The target is a C-type lectin domain-containing protein from Unidentata.

Target sequence: MGTAAYIIVALSFFGHWSGSPSAAAEDSIEGPSSPCPTDWLFYEGSCYGYFSDRKCWKEAEEECQQQGSHLASILTKKECCRLRRYLSRFRPDGDVWIGLHNIAKTPGSTSWQWSDGLIADHTQWSTGQPNNHGKTGEWCVELWRTTGFRKWNDELCSRKNSYVCKYEAEMSAAENDCE

Starting nanobody, numbered sequentially along the chain: QVQLQESGGGLVQPGSSLRLSCAASGFSFYKSAMHWVRQAPGKGPEWVSIIFGITGRKNYATSVKGRFSISRDNPSKTLYLQMNSLRPEDSAVYYCARQRRGYFLPNNVEELFAYRGQGTQVTVSS

Backbone model:
């Protein structure tokens, strides 16, 4: 986590305490029973990790891949709700990259794709978005902080934001013992 | 500058164990996915195992699954491969490799091979 651990330190977990939030015994965050790394959210079979380092979208996706993950897909409203609650713990001071992107070869292209390969059926665009203004290039999607991360915005992929990674959690111990 | 130095190889009998080490420097080790690859004489490189960065998730080639164990020690920037129940077909030069940013390489061992260290020889014979 290096300097990326700033948010963890600021959120009182990284102070090397101890101090995992034990109140969340059935909570998927930071428990010995969680299949996810410390400080990652477990929700509906997936693990989500917030990284406070500000990266352009491609670099953020590359960092997620170093963790065996991708920038997070958001497939339902409930998923978005859980993710924004998780993000609020870190109090991000800017927008947050998610895995949706569009490589526009002509102005007005709207071919949106999740970086993890999942189908992009669900969207939660803010009013007036997406609005990729006829510029050529790759457009990327962020959770807009001013909406409490409830709504999405398209932005130039070169913008540097913090980001959230997602992967499918490992199978249960019973499944790992299937021999 | 990225540097990787493998060690711990040797000549052993079938069924023996060895532990390989890889000392790393010049990059952010704890955030980086690391691999073991191997190459037997006259053969192309073969991917052996991966351990991911912060998540620490692991995966193995089917030929070594259950016998080999990958691990890392982030404070010392050292990658390990514990090899148990060694077989003659495990004889090879073993390399550690850093996964470069920008792609995941489960099917591209040749590109990964370009980012390897010097290697350490493992020979399994009676």
């Amino acid at each position: 986590m290096g300097t990326a651990a700033y948010i963890i330190v600021a959120l009182s977990f990284f102070g090397h305490w101890s101090g995992s939030p034990s109140a969340a015994a059935e909570d998927s965050i930071e428990g010995p029973s969680s299949p996810c790394p410390t400080d990652w959210l477990f929700y509906e079979g997936s693990c989500y990790g917030y990284f406070s380092d500000r990266k352009c979208w491609k670099e953020a996706e590359e960092e997620c891949q170093q963790q065996g993950s991708h920038l997070a897909s958001i497939l339902t409203k409930k998923e978005c709700c859980r993710l924004r609650r998780y993000l609020s713990r870190f109090r991000p001071d800017g927008d947050v990259w998610i895995g949706l992107h569009n490589i526009a070869k002509t102005p007005g292209s709207t071919s949106w794709q999740w970086s993890d390969g999942l189908i992009a059926d669900h969207t939660q665009w803010s009013t007036g978005q997406p609005n990729n203004h006829g510029k050529t290039g790759e457009w990327c999607v962020e959770l807009w902080r001013t909406t409490g991360f409830r709504k999405w915005n398209d932005e130039l992929c070169s913008r540097k934001n913090s980001y959230v990674c997602k992967y499918e959690a490992e199978m249960s111990a019973a499944e790992n013992d299937c021999e | 500058q990225v540097q990787l130095q493998e060690s711990g190889g040797g000549l052993v009998q079938p069924g023996s164990s060895l532990r390989l080490s890889c000392a790393a420097s010049g990059f952010s080790f704890y955030k980086s996915a690391m691999h073991w690859v191997r190459q037997a004489p006259g053969k192309g490189p073969e991917w052996v195992s991966i351990i991911f960065g912060i998540t620490g998730r692991k995966n193995y080639a089917t030929s070594v699954k259950g016998r080999f164990s990958i691990s890392r020690d982030n404070p010392s920037k050292t990658l390990y491969l514990q090899m148990n129940s060694l077989r003659p077909e495990d004889s090879a030069v073993y390399y550690c490799a850093r996964q470069r940013r920008g792609y995941f390489l489960p099917n591209n061992v040749e590109e990964l091979f370009a980012y390897r260290g010097q290697g350490t020889q493992v020979t399994v014979s009676s």

All structures and outcomes here are a structural model's predictions, plausible but unverified by measurement.

## Position 100

Q: What does R to L at position 100, in the binder's CDR3, do?

A: The mutant ranks higher and becomes the current lead. Either residue only grazes target Q66, so direct contact doesn't explain the gain. Nearby, binder A33 now packs against Q66, while binder R101 stops doing so.

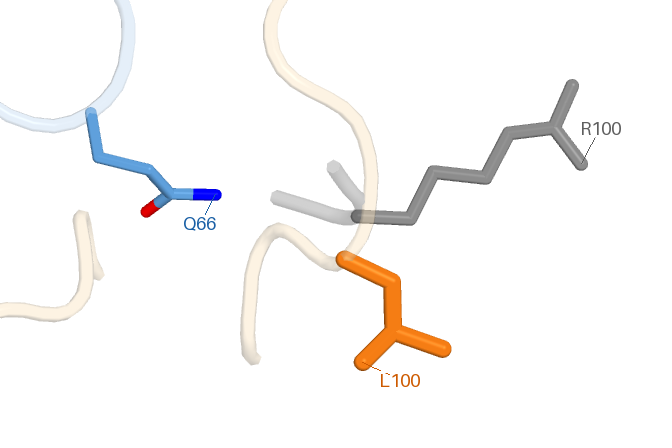
R to L at position 100 beside target Q66, with the old side chain gray, the new one orange and target residues blue. Only one of the repeated predictions is pictured each time, with dashes for its possible hydrogen bonds; a bond that most other predictions lack is treated as absent in the text.

## Threonine at 52

Q: How does F to T at position 52, in CDR2, fare?

A: It ranks far lower. The F52 ring lies against target Q66, Q67 and G68, and the mutant has no reliable pose. Small, polar threonine probably cannot cover that stretch.

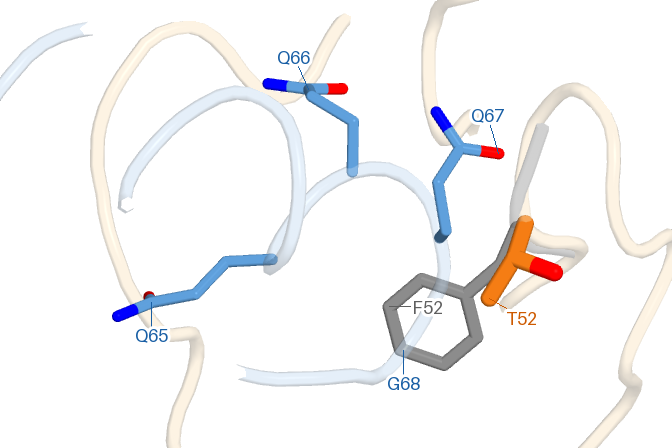
F to T at position 52, with target Q65 through G68.

## Leucine at 52

Q: What about F to L at position 52?

A: This swap is predicted to destabilize the complex greatly, leaving the binder's placement uncertain. Leucine is hydrophobic too, which suggests that this surface needs the ring's breadth or flatness as well.

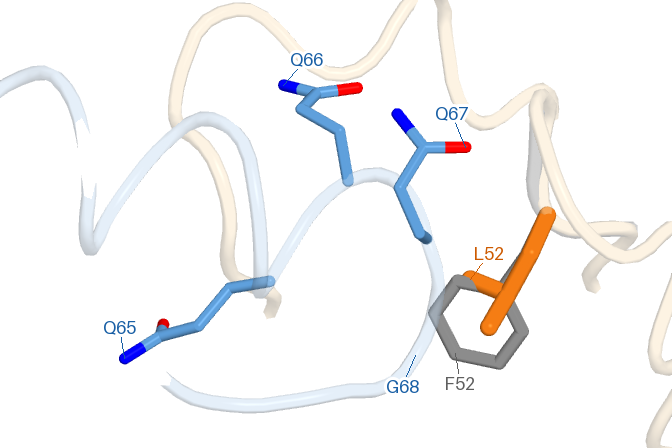
F to L at position 52, overlaid on the lead's pose, with target Q65 through G68.

## Position 53

Q: What follows from G to L at position 53, next along CDR2?

A: The mutant ranks much lower. Binder G53 forms a backbone-to-backbone hydrogen bond with target Q66, whereas leucine yields no dependable pose. So close an approach may leave little room for a side chain.

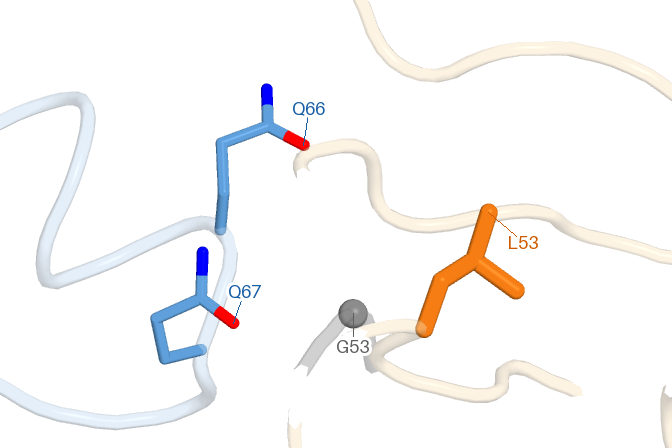
G to L at position 53, overlaid on the lead's pose, with target Q66 and Q67.

## Positions 31 and 54

Q: What if K to T at position 31, in CDR1, accompanies I to F at position 54, in CDR2?

A: The pair ranks lower. Both positions keep their backbone hydrogen bonds to target Q67, but the pose shifts, and F54 rests on target W40 and Q67 where I54 meets F51 and Q67. Either the bulkier ring or the lost charge could be responsible.

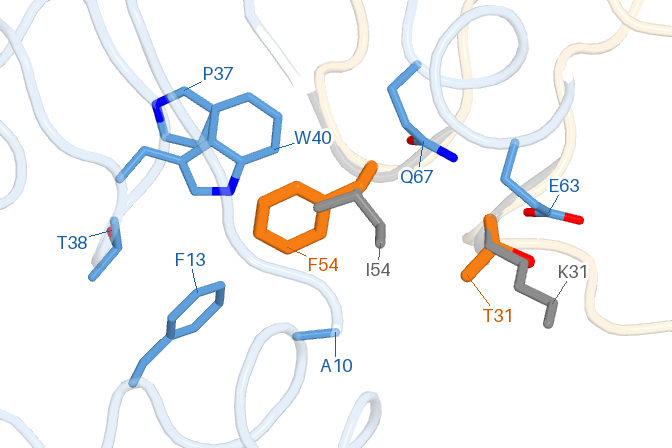
K to T at position 31 and I to F at position 54, with target residues including W40, E63 and Q67.

## Position 57

Q: Where does R to L at position 57, in CDR2, place the design?

A: It ranks higher and takes over as the current lead. Leucine gives up arginine's hydrogen bond to the target G68 backbone but still leans on target Y167. The binder shifts, bringing its I54 against target W40. A nonpolar side chain plausibly suits the tyrosine ring better.

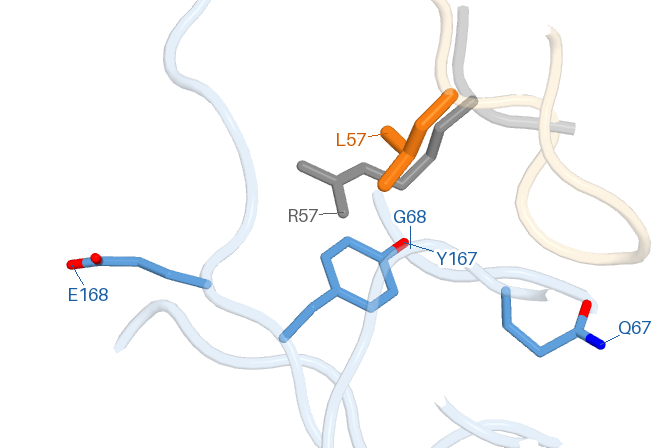
R to L at position 57, with target Q67, G68, Y167 and E168.

## Position 101

Q: What comes of R to G at position 101, in CDR3?

A: The swap is predicted to stabilize the complex and is carried forward. In the lead it replaces, R101 holds target Q66 through a backbone hydrogen bond, which glycine preserves. The pose adjusts, and binder Y103 gains a backbone hydrogen bond to target Q65. Removing the long side chain may let the loop settle.

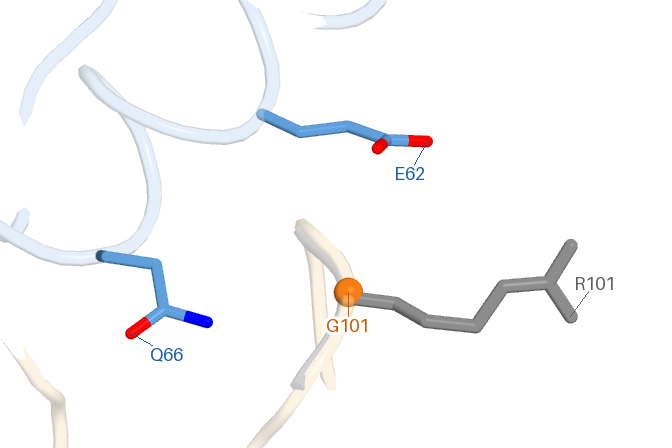
R to G at position 101, with target E62 and Q66.

## Positions 57 and 101

Q: How do L to H at position 57 and G to R at position 101 fare together?

A: They rank far lower. H57 still meets target Y167, but R101 only brushes target Q66, without the backbone bond, and binder T55 loses its packing against target W40. Restoring arginine probably contributes, given the previous mutant, though histidine's share is unknown.

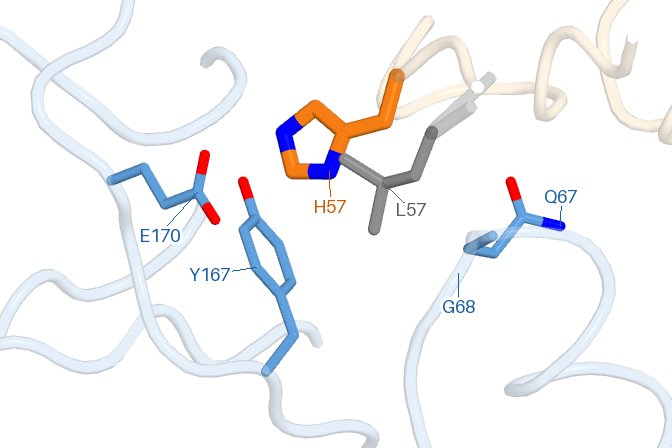
L to H at position 57, with target Q67, G68, Y167 and E170.

## Position 103

Q: What is the effect of Y to M at position 103, in CDR3?

A: The ranking is essentially unchanged, and the current lead keeps tyrosine. Y103 has packing and a backbone hydrogen bond with target Q65, which methionine hardly reaches. Binder I54 also comes away from target W40. The contacts don't explain why these losses cost so little.

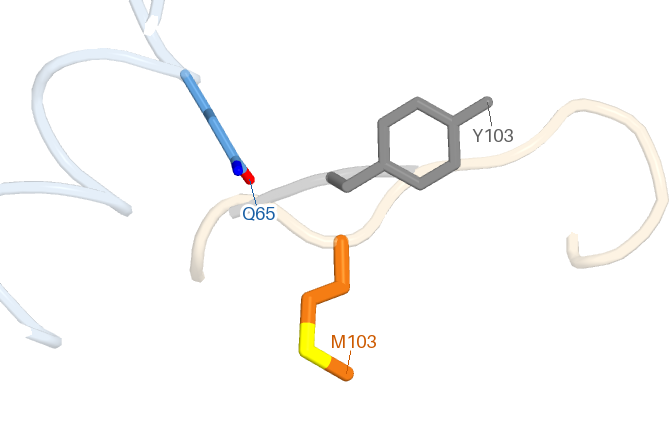
Y to M at position 103, with target Q65.

## Positions 30 and 53

Q: What happens with Y to D at position 30, in CDR1, plus G to A at position 53?

A: This mutant ranks lower. Neither residue at 30 makes lasting contact with the target. A53 loses glycine's backbone bond to target Q66 and merely skims Q66 and Q67. The added methyl group is a suspect, but the swaps are not tested separately.

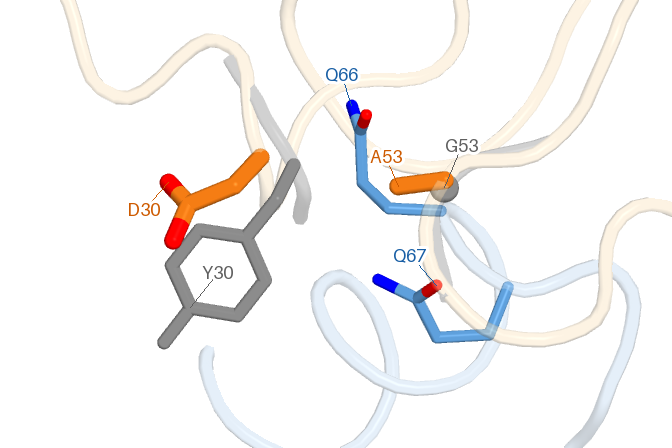
Y to D at position 30 and G to A at position 53, with target Q66 and Q67.

## Positions 32 and 102

Q: And S to P at position 32, in CDR1, with G to E at position 102, in CDR3?

A: Together they are predicted to destabilize the complex severely. S32 lightly touches target Q66, as G102 does target E62 and Q65, and the mutant cannot be placed with confidence. Proline might distort CDR1, or glutamate might be repelled by E62.

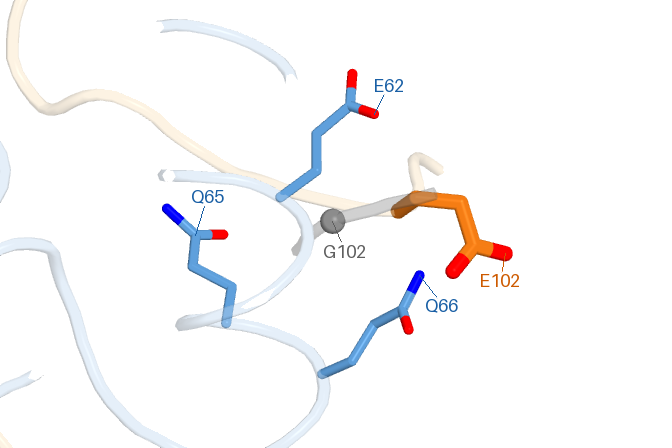
G to E at position 102, with target E62, Q65 and Q66.

## Positions 53 and 100

Q: How does G to A at position 53 do alongside L to P at position 100?

A: The combination ranks lower. This time A53 keeps the backbone bond to target Q66, while P100 loses leucine's faint contact there. Binder K31 loses its backbone bond to target Q67, and binder F52 and I54 stop packing against target Q66 and W40, respectively. Either swap could be disturbing the loops.

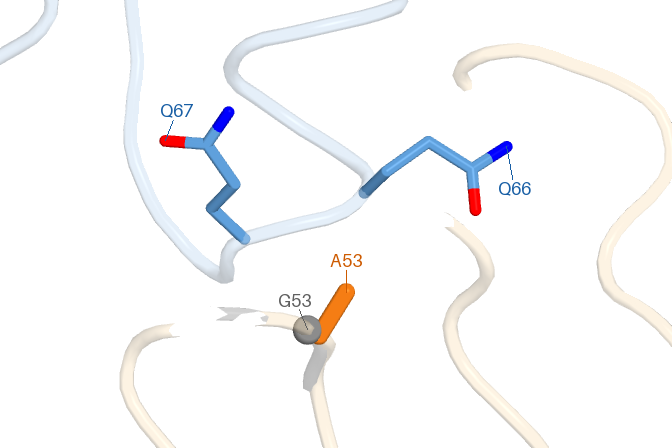
G to A at position 53, with target Q66 and Q67.

## Position 54

Q: What does I to T at position 54 bring?

A: It is predicted to destabilize the complex. Isoleucine nestles against target P37, W40, F51 and Q67. Threonine loses that packing, though it keeps the backbone bond to Q67 and adds a hydrogen bond there, while binder K31 gains a salt bridge to target E63. These polar gains apparently cannot replace the hydrophobic fit.

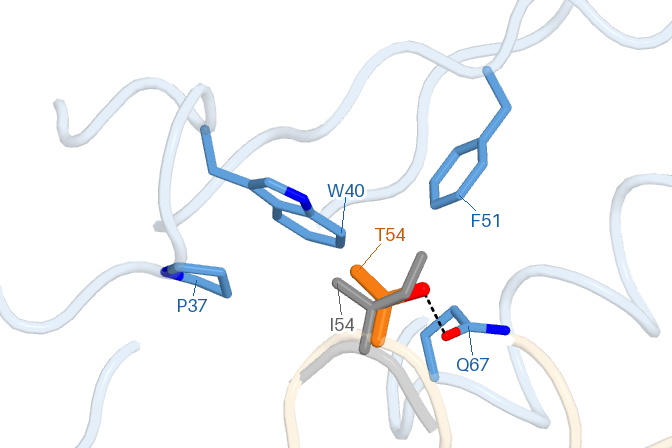
I to T at position 54, with target P37, W40, F51 and Q67.

## Positions 52 and 57

Q: Where do F to K at position 52 and L to R at position 57 land?

A: They rank much lower. No trustworthy pose remains once F52, over target Q66 through G68, and L57, against target Y167, give way to charged residues. Earlier single swaps favor both phenylalanine at 52 and leucine at 57, so both changes may hurt.

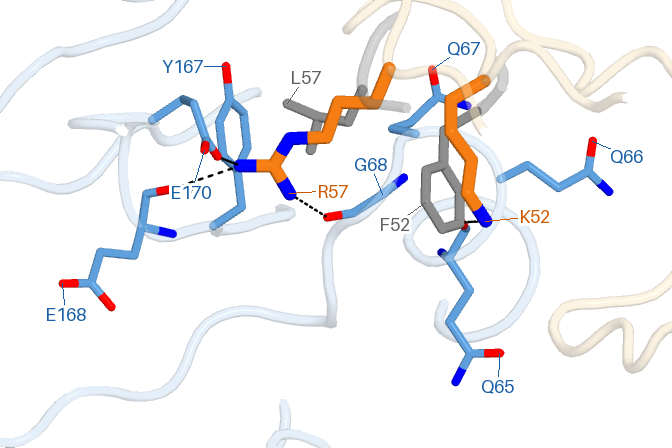
F to K at position 52 and L to R at position 57, with target residues including Q66, Q67, G68 and Y167.

## Positions 31 and 104

Q: What about K to R at position 31 with F to I at position 104, in CDR3?

A: The mutant ranks higher and becomes the current lead. In a shifted pose, R31 retains lysine's salt bridge to target D53 and backbone bond to Q67. It adds a salt bridge to target E63, a hydrogen bond to Y163 and packing against F51. I104 just reaches target Y6, whereas F104 has no stable contact. Arginine's broad guanidinium group, able to serve several partners, may explain the gain, but neither swap is tested alone.

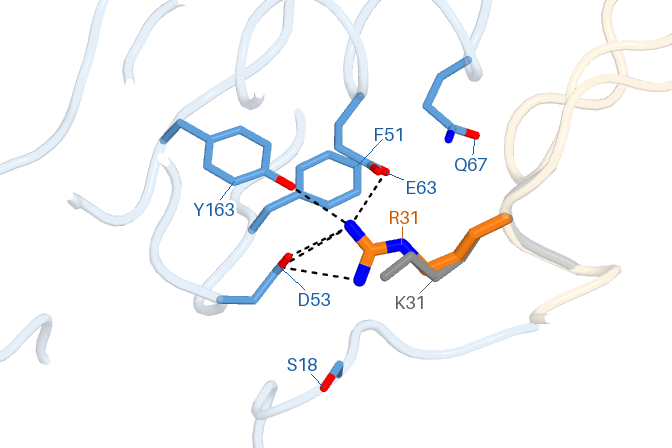
K to R at position 31, with the old binder overlaid on the new pose and target residues including F51, D53, E63, Q67 and Y163.

## What the target favors

The best design carries R31, L57, L100, G101 and I104. It ranks far higher than the start, and its interface is predicted with confidence.

Final sequence: QVQLQESGGGLVQPGSSLRLSCAASGFSFYRSAMHWVRQAPGKGPEWVSIIFGITGLKNYATSVKGRFSISRDNPSKTLYLQMNSLRPEDSAVYYCARQLGGYILPNNVEELFAYRGQGTQVTVSS

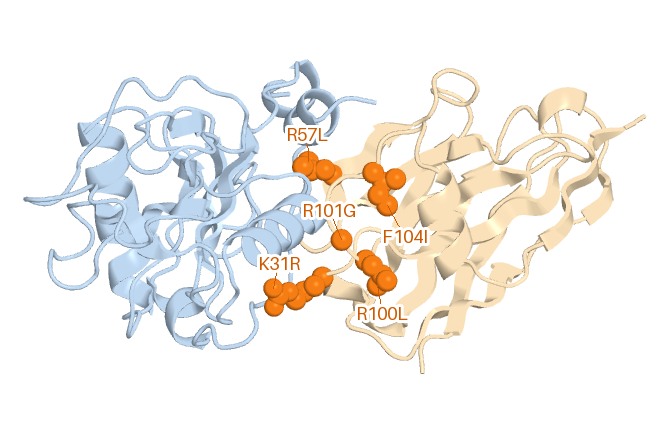
The whole final complex, with the target pale blue, the binder pale orange and side chains that differ from the start as orange spheres.

The predictions favor a binder that grips the target's helix end at Q65 to Q67 through backbone hydrogen bonds, here from binder positions 31, 33, 53, 54, 99, 101 and 103. In CDR2 they favor an aromatic ring at 52, glycine at 53 and aliphatic side chains at 54 and 57, facing target F51 and Y167, respectively. Binder T55, never varied, sits against target P37, W40, Q67 and Y167.

Elsewhere in the binder, leucine at 100 and glycine at 101 are preferred, and 103 tolerates methionine. Arginine at 31 appears to suit target D53 and E63, though that evidence comes from a paired swap. The predictions argue against removing the ring at 52, adding bulk at 53, making 54 small and polar, or placing arginine at 57, 100 or 101.